Biochemist: The target is a tetratricopeptide repeat protein from Actinomycetes bacterium.

Target sequence: MNAAEQRELAVSTFNRVWELLDLPERTPEEIDEMTHAAHVSCYVWSKIGGPANVARGEWQCARVYAILGRAEPALWHAQRCLELTEAGGDGFEDWDLPGAHQALAHAHVAAGNLNEARAWAALAREELEGVEDPEDREVIARQVEELGLEP

Starting binder: DEDEEEEEKFDKSLKRMLRTMEVKKALGMDAEEIEERILNILSLRRPLTEEQKEKILDVLKEFFEDNFGVDFADDFVYVFEYYFEDDDDDDDQ

The predicted pose of the binder on its target:
Amino acid sequence: MNAAEQRELAVSTFNRVWELLDLPERTPEEIDEMTHAAHVSCYVWSKIGGPANVARGEWQCARVYAILGRAEPALWHAQRCLELTEAGGDGFEDWDLPGAHQALAHAHVAAGNLNEARAWAALAREELEGVEDPEDREVIARQVEELGLEP
Amino acid sequence: DEDEEEEEKFDKSLKRMLRTMEVKKALGMDAEEIEERILNILSLRRPLTEEQKEKILDVLKEFFEDNFGVDFADDFVYVFEYYFEDDDDDDDQ
């Protein structure tokens, strides 16, 4: 598989996971596809992409598992996303860090760790003030709000 | 000015690392785990410039001293210098 085909696979699987996450309910087959596609995307990015691509792949894995209520893998991938984002490098945007903190908050909700979830969600809200593009801010703010956490 | 812009980006990154460490401390993570995690993050940023290393030590030594005492802060300095000053000079290209 050449580099262009690998990039197409990484992008198409990433986009497919977003479609599946938007479903109100998922069949067992859709859950299987969503899980596999998230890992395929993240793995391919680990081979051909930069640190920002990998961190966003880890973010998506974390979100998949958190929505499925699988706390241990959600925490694992959210922590990886955060550490890659904190290390920085090529391709990171101002929204990546609050996104990583939101993913970690979501993983903690799945784990039943509400004190931790509130702490990470509060940090994400604080960081959103520094996000320049209002559309980027609104996406992450909505994701934080959906967790149902009080300040 | 690219040099000034790069310095600003590093300063912002270091401030964000510190904020995350403060949250971890507030959540009850012990000093050794906080140290291990920050050293892992800094390892992903290698190579570090001498200026960056100096800033890291100034900021993080203070964090560890204020929160975990002078002995632990001195230990952090020793561990950081062992991992980053000797290993960075030996990069094989």

Structural biologist: All the structures and binding outcomes here are computed predictions, not measurements.

Biochemist: What happens when the binder takes methionine 17 to tyrosine, arginine 19 to aspartate and arginine 37 to tyrosine?

Structural biologist: Predicted affinity falls sharply, and the variant cannot be placed reliably. Binder Met17 only grazes target Glu86, but Arg19 and Arg37 form salt bridges with target Glu126 and Glu83. Losing those positive charges may matter, though the mutations cannot be separated.

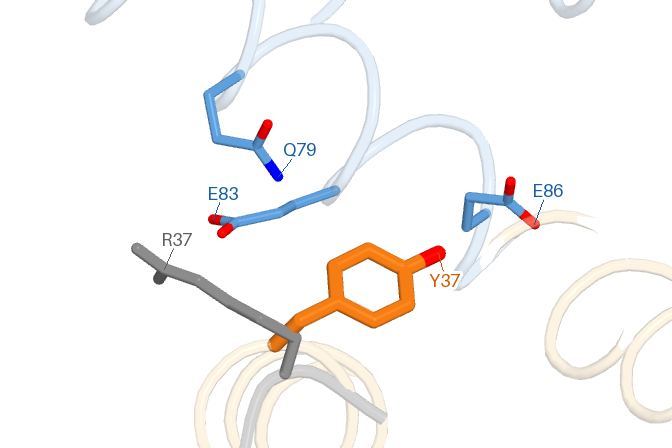
Arginine 37 to tyrosine near target Gln79, Glu83 and Glu86, with the old side chain gray, the new one orange and target residues blue. Each close-up shows one of several predicted models, with close polar atoms joined by dashes; some don't hold up in repeat predictions, and the text doesn't count them.

Biochemist: And methionine 17 to glutamate, valine 23 to phenylalanine and isoleucine 41 to histidine?

Structural biologist: Together they are predicted to be very damaging, leaving no trustworthy pose. In the starting binder, Val23 rests against target Trp120, and Ile41 against Glu83, Glu86 and Ala87. Larger rings might crowd these spots, while the new glutamate might repel target Glu86.

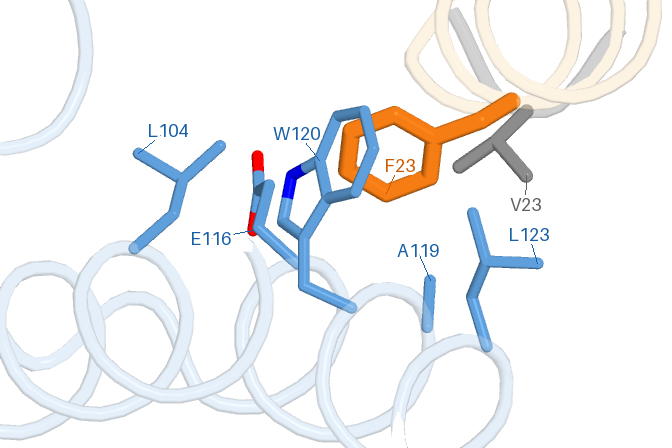
Valine 23 to phenylalanine, overlaid on the earlier pose, near target Ala119, Trp120 and Leu123.

Biochemist: How about arginine 16 to glutamate, arginine 37 to glutamate and isoleucine 41 to arginine?

Structural biologist: The modelled interaction gets weaker, and its geometry is uncertain. Binder Arg16 and Ile41 give up side chains that touch the target, and Glu37 would put a negative charge beside target Glu83, a plausible liability.

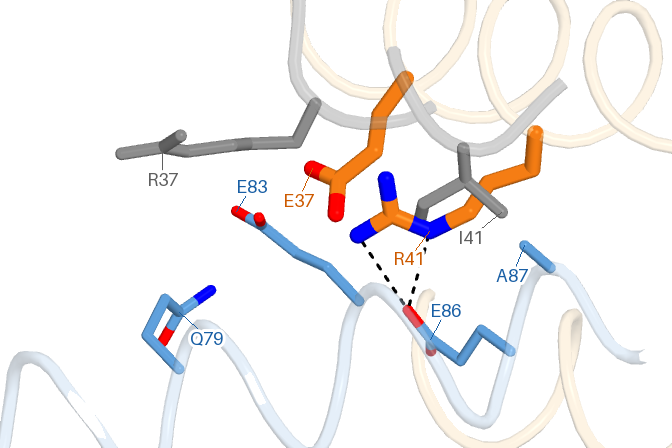
Isoleucine 41 to arginine and arginine 37 to glutamate, with target Glu83, Glu86 and Ala87.

Biochemist: What does arginine 16 to tyrosine, in the first helix, do alone?

Structural biologist: Predicted affinity rises greatly, and this becomes the working design. Both side chains lie against target Leu97, so the contacts do not explain the gain. An uncharged residue may simply suit that hydrophobic neighbor better.

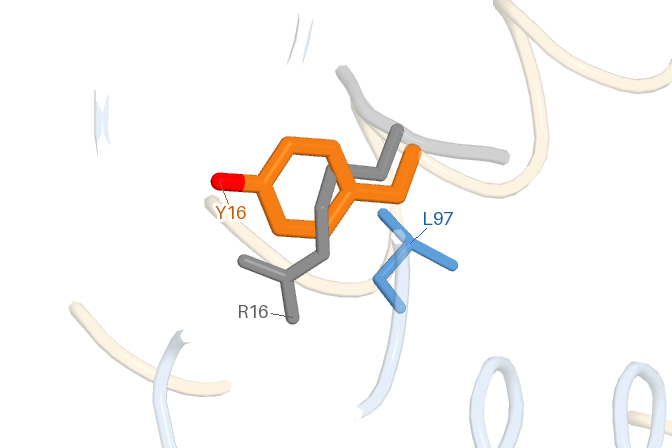
Arginine 16 to tyrosine beside target Leu97.

Biochemist: Next come arginine 19 to glutamate, arginine 37 to glutamine and arginine 45 to proline.

Structural biologist: That variant is predicted to bind far more weakly, with no dependable placement. It removes the binder's partners for target Glu126 and Glu83, plus the side chain that hydrogen bonds to the backbone of target Ala87. Proline could also distort the second helix.

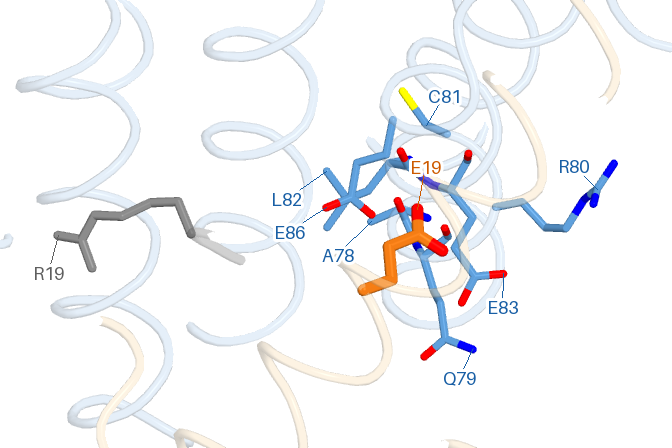
Arginine 19 to glutamate, superimposed on the earlier pose, with target residues including Leu82, Glu83 and Glu86.

Biochemist: What about asparagine 40 to arginine, in the second helix?

Structural biologist: Predicted affinity is lower. Binder Asn40 hydrogen bonds to target Glu83, and arginine turns that into a salt bridge, which sounds attractive. But binder Arg37 already pairs with Glu83, so another long, positive side chain may compete with it.

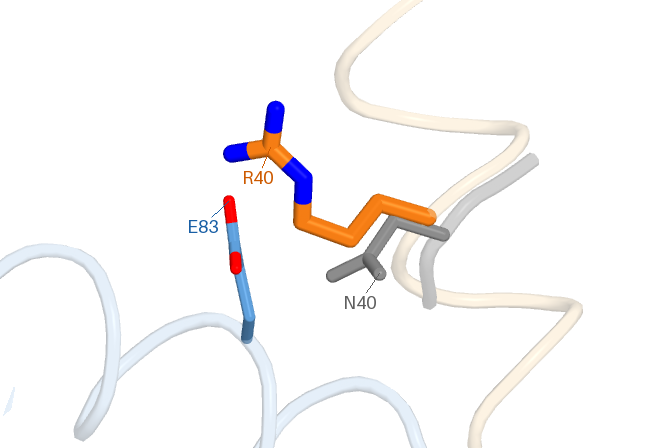
Asparagine 40 to arginine next to target Glu83.

Biochemist: And threonine 20 to valine with arginine 37 to glutamine?

Structural biologist: The pair is predicted to be severely damaging, and no convincing complex emerges. Valine lacks the hydroxyl that binder Thr20 offers target Glu86, and glutamine cannot form a salt bridge with target Glu83. Either loss could be responsible.

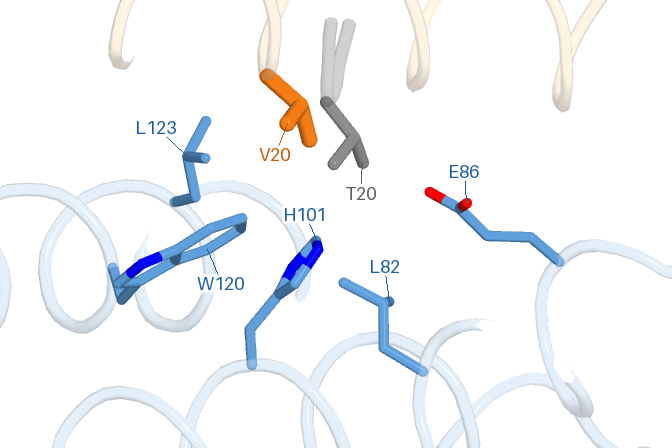
Threonine 20 to valine among target Leu82, Glu86 and Trp120.

Biochemist: How does arginine 45 to isoleucine fare?

Structural biologist: It is predicted to be tolerated, with little change, and is not carried forward. Isoleucine still touches target Ala87 but loses the hydrogen bond to its backbone, suggesting that this bond is dispensable.

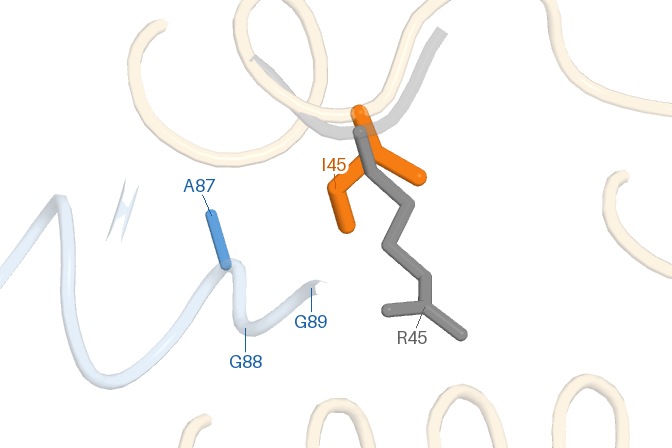
Arginine 45 to isoleucine near target Ala87, Gly88 and Gly89.

Biochemist: Suppose we combine threonine 20 to valine with lysine 24 to arginine.

Structural biologist: Predicted affinity falls steeply. Both binder positions still meet target Trp120, and binder Arg37 gains a hydrogen bond to target Gln79. However, Val20 sits against target Glu86 without hydrogen bonding to it. Covering a carboxylate with a nonpolar group may be costly, although valine is not tested alone.

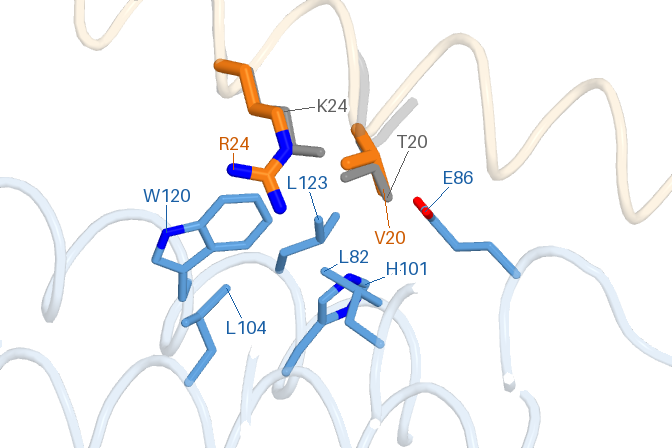
Threonine 20 to valine and lysine 24 to arginine, with target Glu86 and Trp120.

Biochemist: What of tyrosine 16 to serine, arginine 37 to lysine and isoleucine 41 to threonine?

Structural biologist: The modelled interaction gets much weaker. Binder Ser16 hardly reaches target Leu97. Target Glu83 loses its salt bridge from position 37, its contact with position 41 and its hydrogen bond from binder Asn40. Lys37 merely brushes target Gln79, so charge alone may not replace arginine's reach and shape.

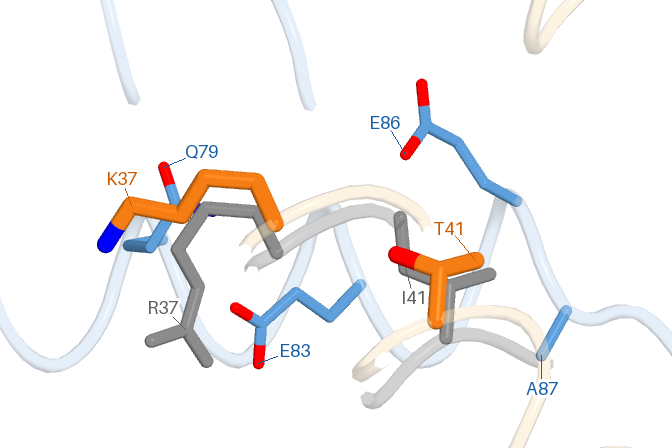
Isoleucine 41 to threonine and arginine 37 to lysine, near target Gln79, Glu83, Glu86 and Ala87.

Biochemist: And valine 23 to phenylalanine by itself?

Structural biologist: Predicted affinity is far lower. The ring adds target Ala119 and Leu123 to the existing Trp120 contact, but binder Thr20 loses Trp120, and binder Leu27 loses Glu116 and Ala119. The extra bulk seems to lever its neighbors off the surface.

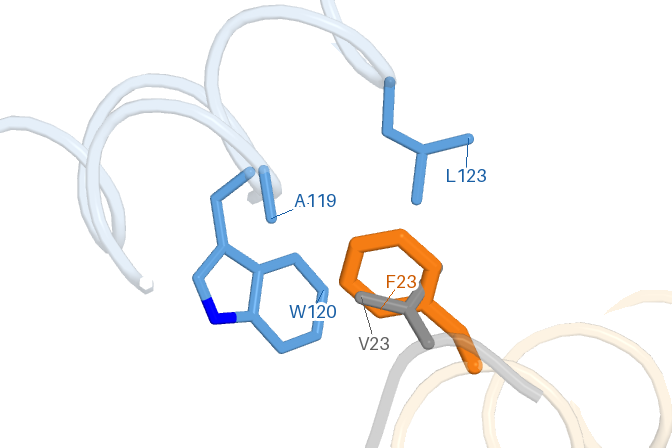
Valine 23 to phenylalanine with target Ala119, Trp120 and Leu123.

Biochemist: What follows from arginine 19 to proline?

Structural biologist: A large fall in predicted affinity. Proline still touches target Leu123, but the salt bridge to Glu126 disappears, as do hydrogen bonds from binder Ser13 to the target's Glu86 backbone and from binder Asn40 to Glu83. Helix distortion may compound the lost charge.

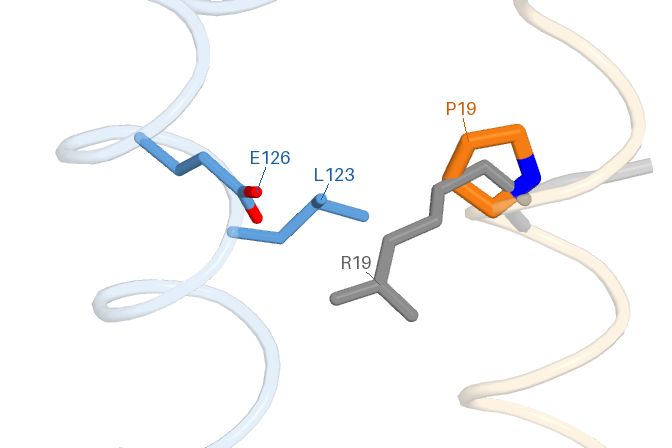
Arginine 19 to proline beside target Leu123 and Glu126.

Biochemist: Now take tyrosine 16 to asparagine with leucine 44 to tyrosine.

Structural biologist: This is predicted to be advantageous and becomes the working design. Binder Asn16 keeps the contact with target Leu97, so a ring is not essential there. Tyr44 retains leucine's contacts with target Leu84 and Ala87 and adds Glu83. That broader coverage may help, but neither mutation is isolated.

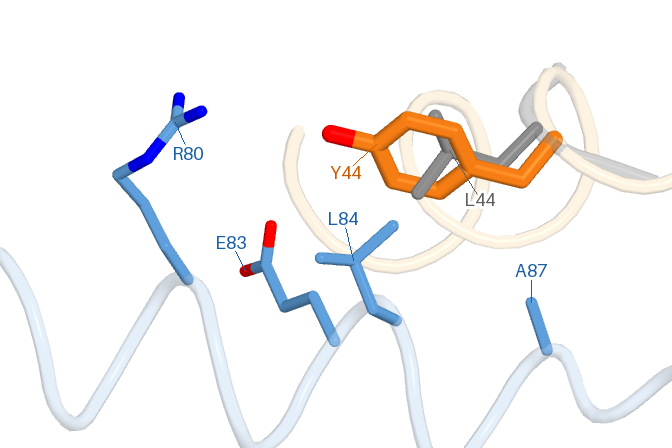
Leucine 44 to tyrosine near target Arg80, Glu83, Leu84 and Ala87.

Biochemist: How about methionine 17 to alanine, arginine 19 to lysine and valine 23 to proline?

Structural biologist: The variant is predicted to bind much more weakly, and its position is unresolved. In the working design, these residues meet target Glu86, Glu126 and Trp120, respectively. Alanine shortens one, lysine alters the salt-bridging group, and proline may kink the first helix.

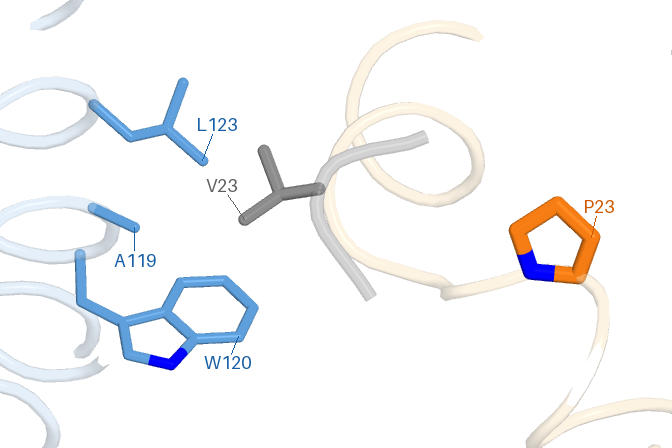
Valine 23 to proline, overlaid on the earlier pose, near target Ala119, Trp120 and Leu123.

Biochemist: What does isoleucine 41 to serine do?

Structural biologist: Predicted affinity is essentially unchanged, so the working design keeps isoleucine. Serine loses target Ala87 but hydrogen bonds to Glu86. Elsewhere in the binder, Met17 gains target Ala87 and Arg37 gains Gln79, while Tyr44 and Arg45 no longer rest on Ala87, nor Thr20 on Glu86. The exchanges appear to balance.

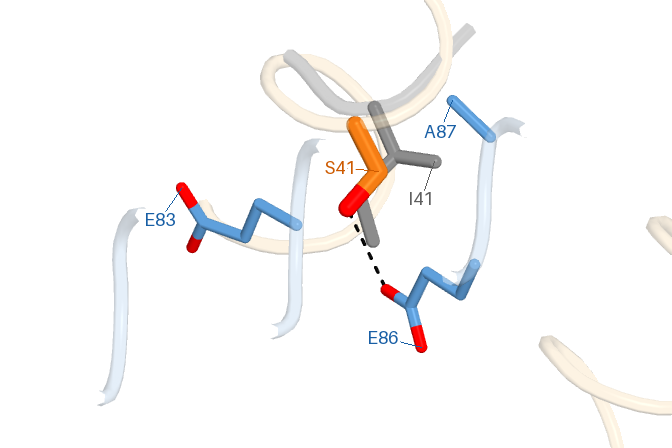
Isoleucine 41 to serine with target Glu83, Glu86 and Ala87.

Biochemist: And arginine 37 to lysine with tyrosine 44 to alanine?

Structural biologist: The modelled interaction gets weaker. Binder Lys37 finds no lasting partner and Ala44 touches only target Ala87, so both let go of Glu83. The binder resettles, with Val23 gaining target Ala119 and Leu123, and Thr20 gaining His101. Met17 and Thr20 both leave target Glu86, and the new contacts apparently cannot compensate.

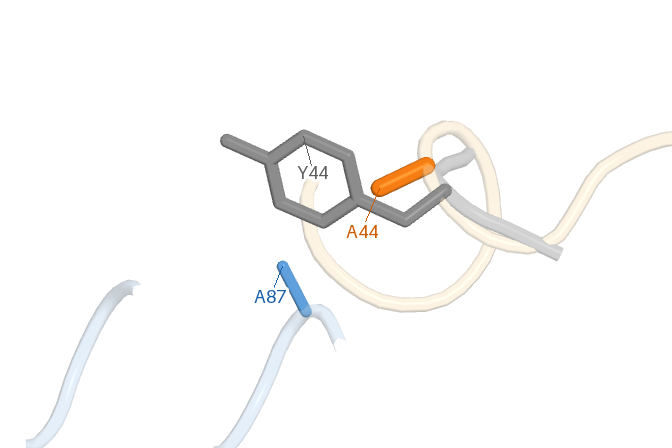
Tyrosine 44 to alanine near target Ala87, with the old binder superimposed on the new pose.

Biochemist: What about serine 13 to arginine and methionine 17 to lysine?

Structural biologist: Predicted affinity falls a long way, with no credible arrangement to inspect. In the working design, binder Ser13 skims target Glu86, Ala87 and Gly88, while Met17 leans on Glu86. Long, charged side chains may not fit there, despite the nearby acid.

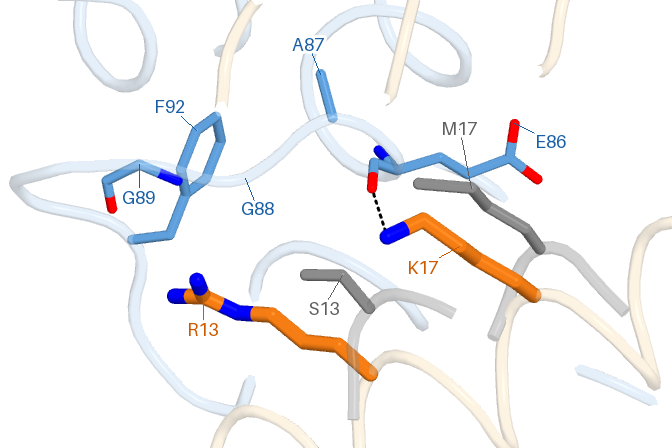
Serine 13 to arginine and methionine 17 to lysine, near target Glu86, Ala87, Gly88 and Phe92.

Biochemist: And lysine 24 to arginine, methionine 29 to tyrosine and isoleucine 41 to serine?

Structural biologist: Predicted affinity is higher, and all three are carried forward. Binder Arg24 stays against target Trp120 and adds a hydrogen bond to Gln79. Tyr29, in a loop, lightly touches target His108 and Glu116, where methionine had no regular contact. Ser41 keeps only target Glu83. Binder Met17, Arg37 and Asn40 settle against target Ala87, Gln79 and Glu83, respectively, while Tyr44 leaves Ala87. Serine alone makes little difference, which points toward position 24 or 29 without establishing either.

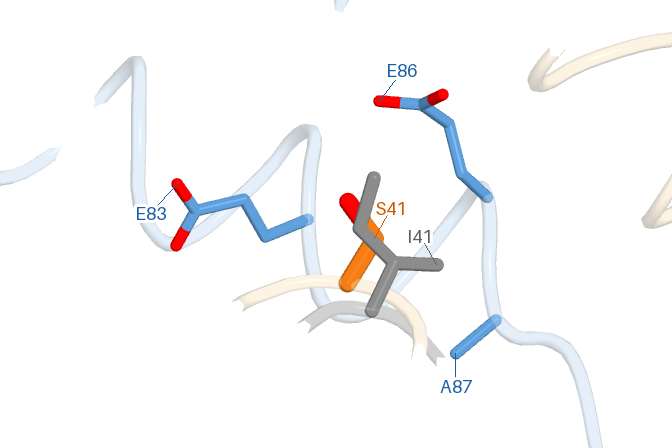
Isoleucine 41 to serine beside target Glu83, Glu86 and Ala87.

Biochemist: Which design is best overall?

Structural biologist: That last variant, which is predicted to bind far more tightly than the start, with a confidently modelled interface. It carries Asn16, Arg24, Tyr29, Ser41 and Tyr44.

Final binder: DEDEEEEEKFDKSLKNMLRTMEVRKALGYDAEEIEERILNSLSYRRPLTEEQKEKILDVLKEFFEDNFGVDFADDFVYVFEYYFEDDDDDDDQ

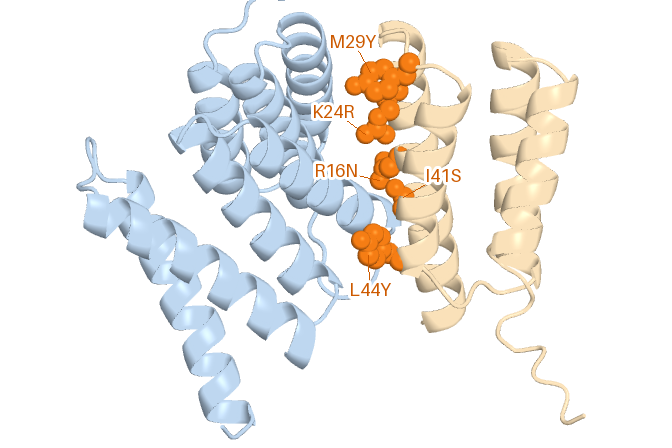
The whole final complex, with the target pale blue, the binder pale orange and side chains that differ from the start as orange spheres.

Biochemist: So what does this target want from a binder?

Structural biologist: The predictions favor polar partners for its glutamates and snug hydrophobic contact around Trp120. Binder Arg19 pairs with target Glu126, Arg37 and Asn40 engage Glu83, and Thr20 offers a hydroxyl to Glu86. Every variant replacing Arg19, Thr20 or Arg37 is predicted to bind more weakly, though most contain other mutations.

Against target Trp120, they favor compact Val23, flanked by Arg24 and Leu27. An uncharged residue at binder position 16 seems to suit target Leu97, and Tyr44 covers target Glu83 and Leu84 while hydrogen bonding to Arg80 in the final model. Binder Ser13 and Met17 fit beside target Glu86 and Ala87, and positions 41 and 45 allow some variation.

The predictions argue against a bulky ring at binder position 23, a second arginine for target Glu83 at position 40, prolines in the contacting helices and, more tentatively, acidic residues facing the target's glutamates.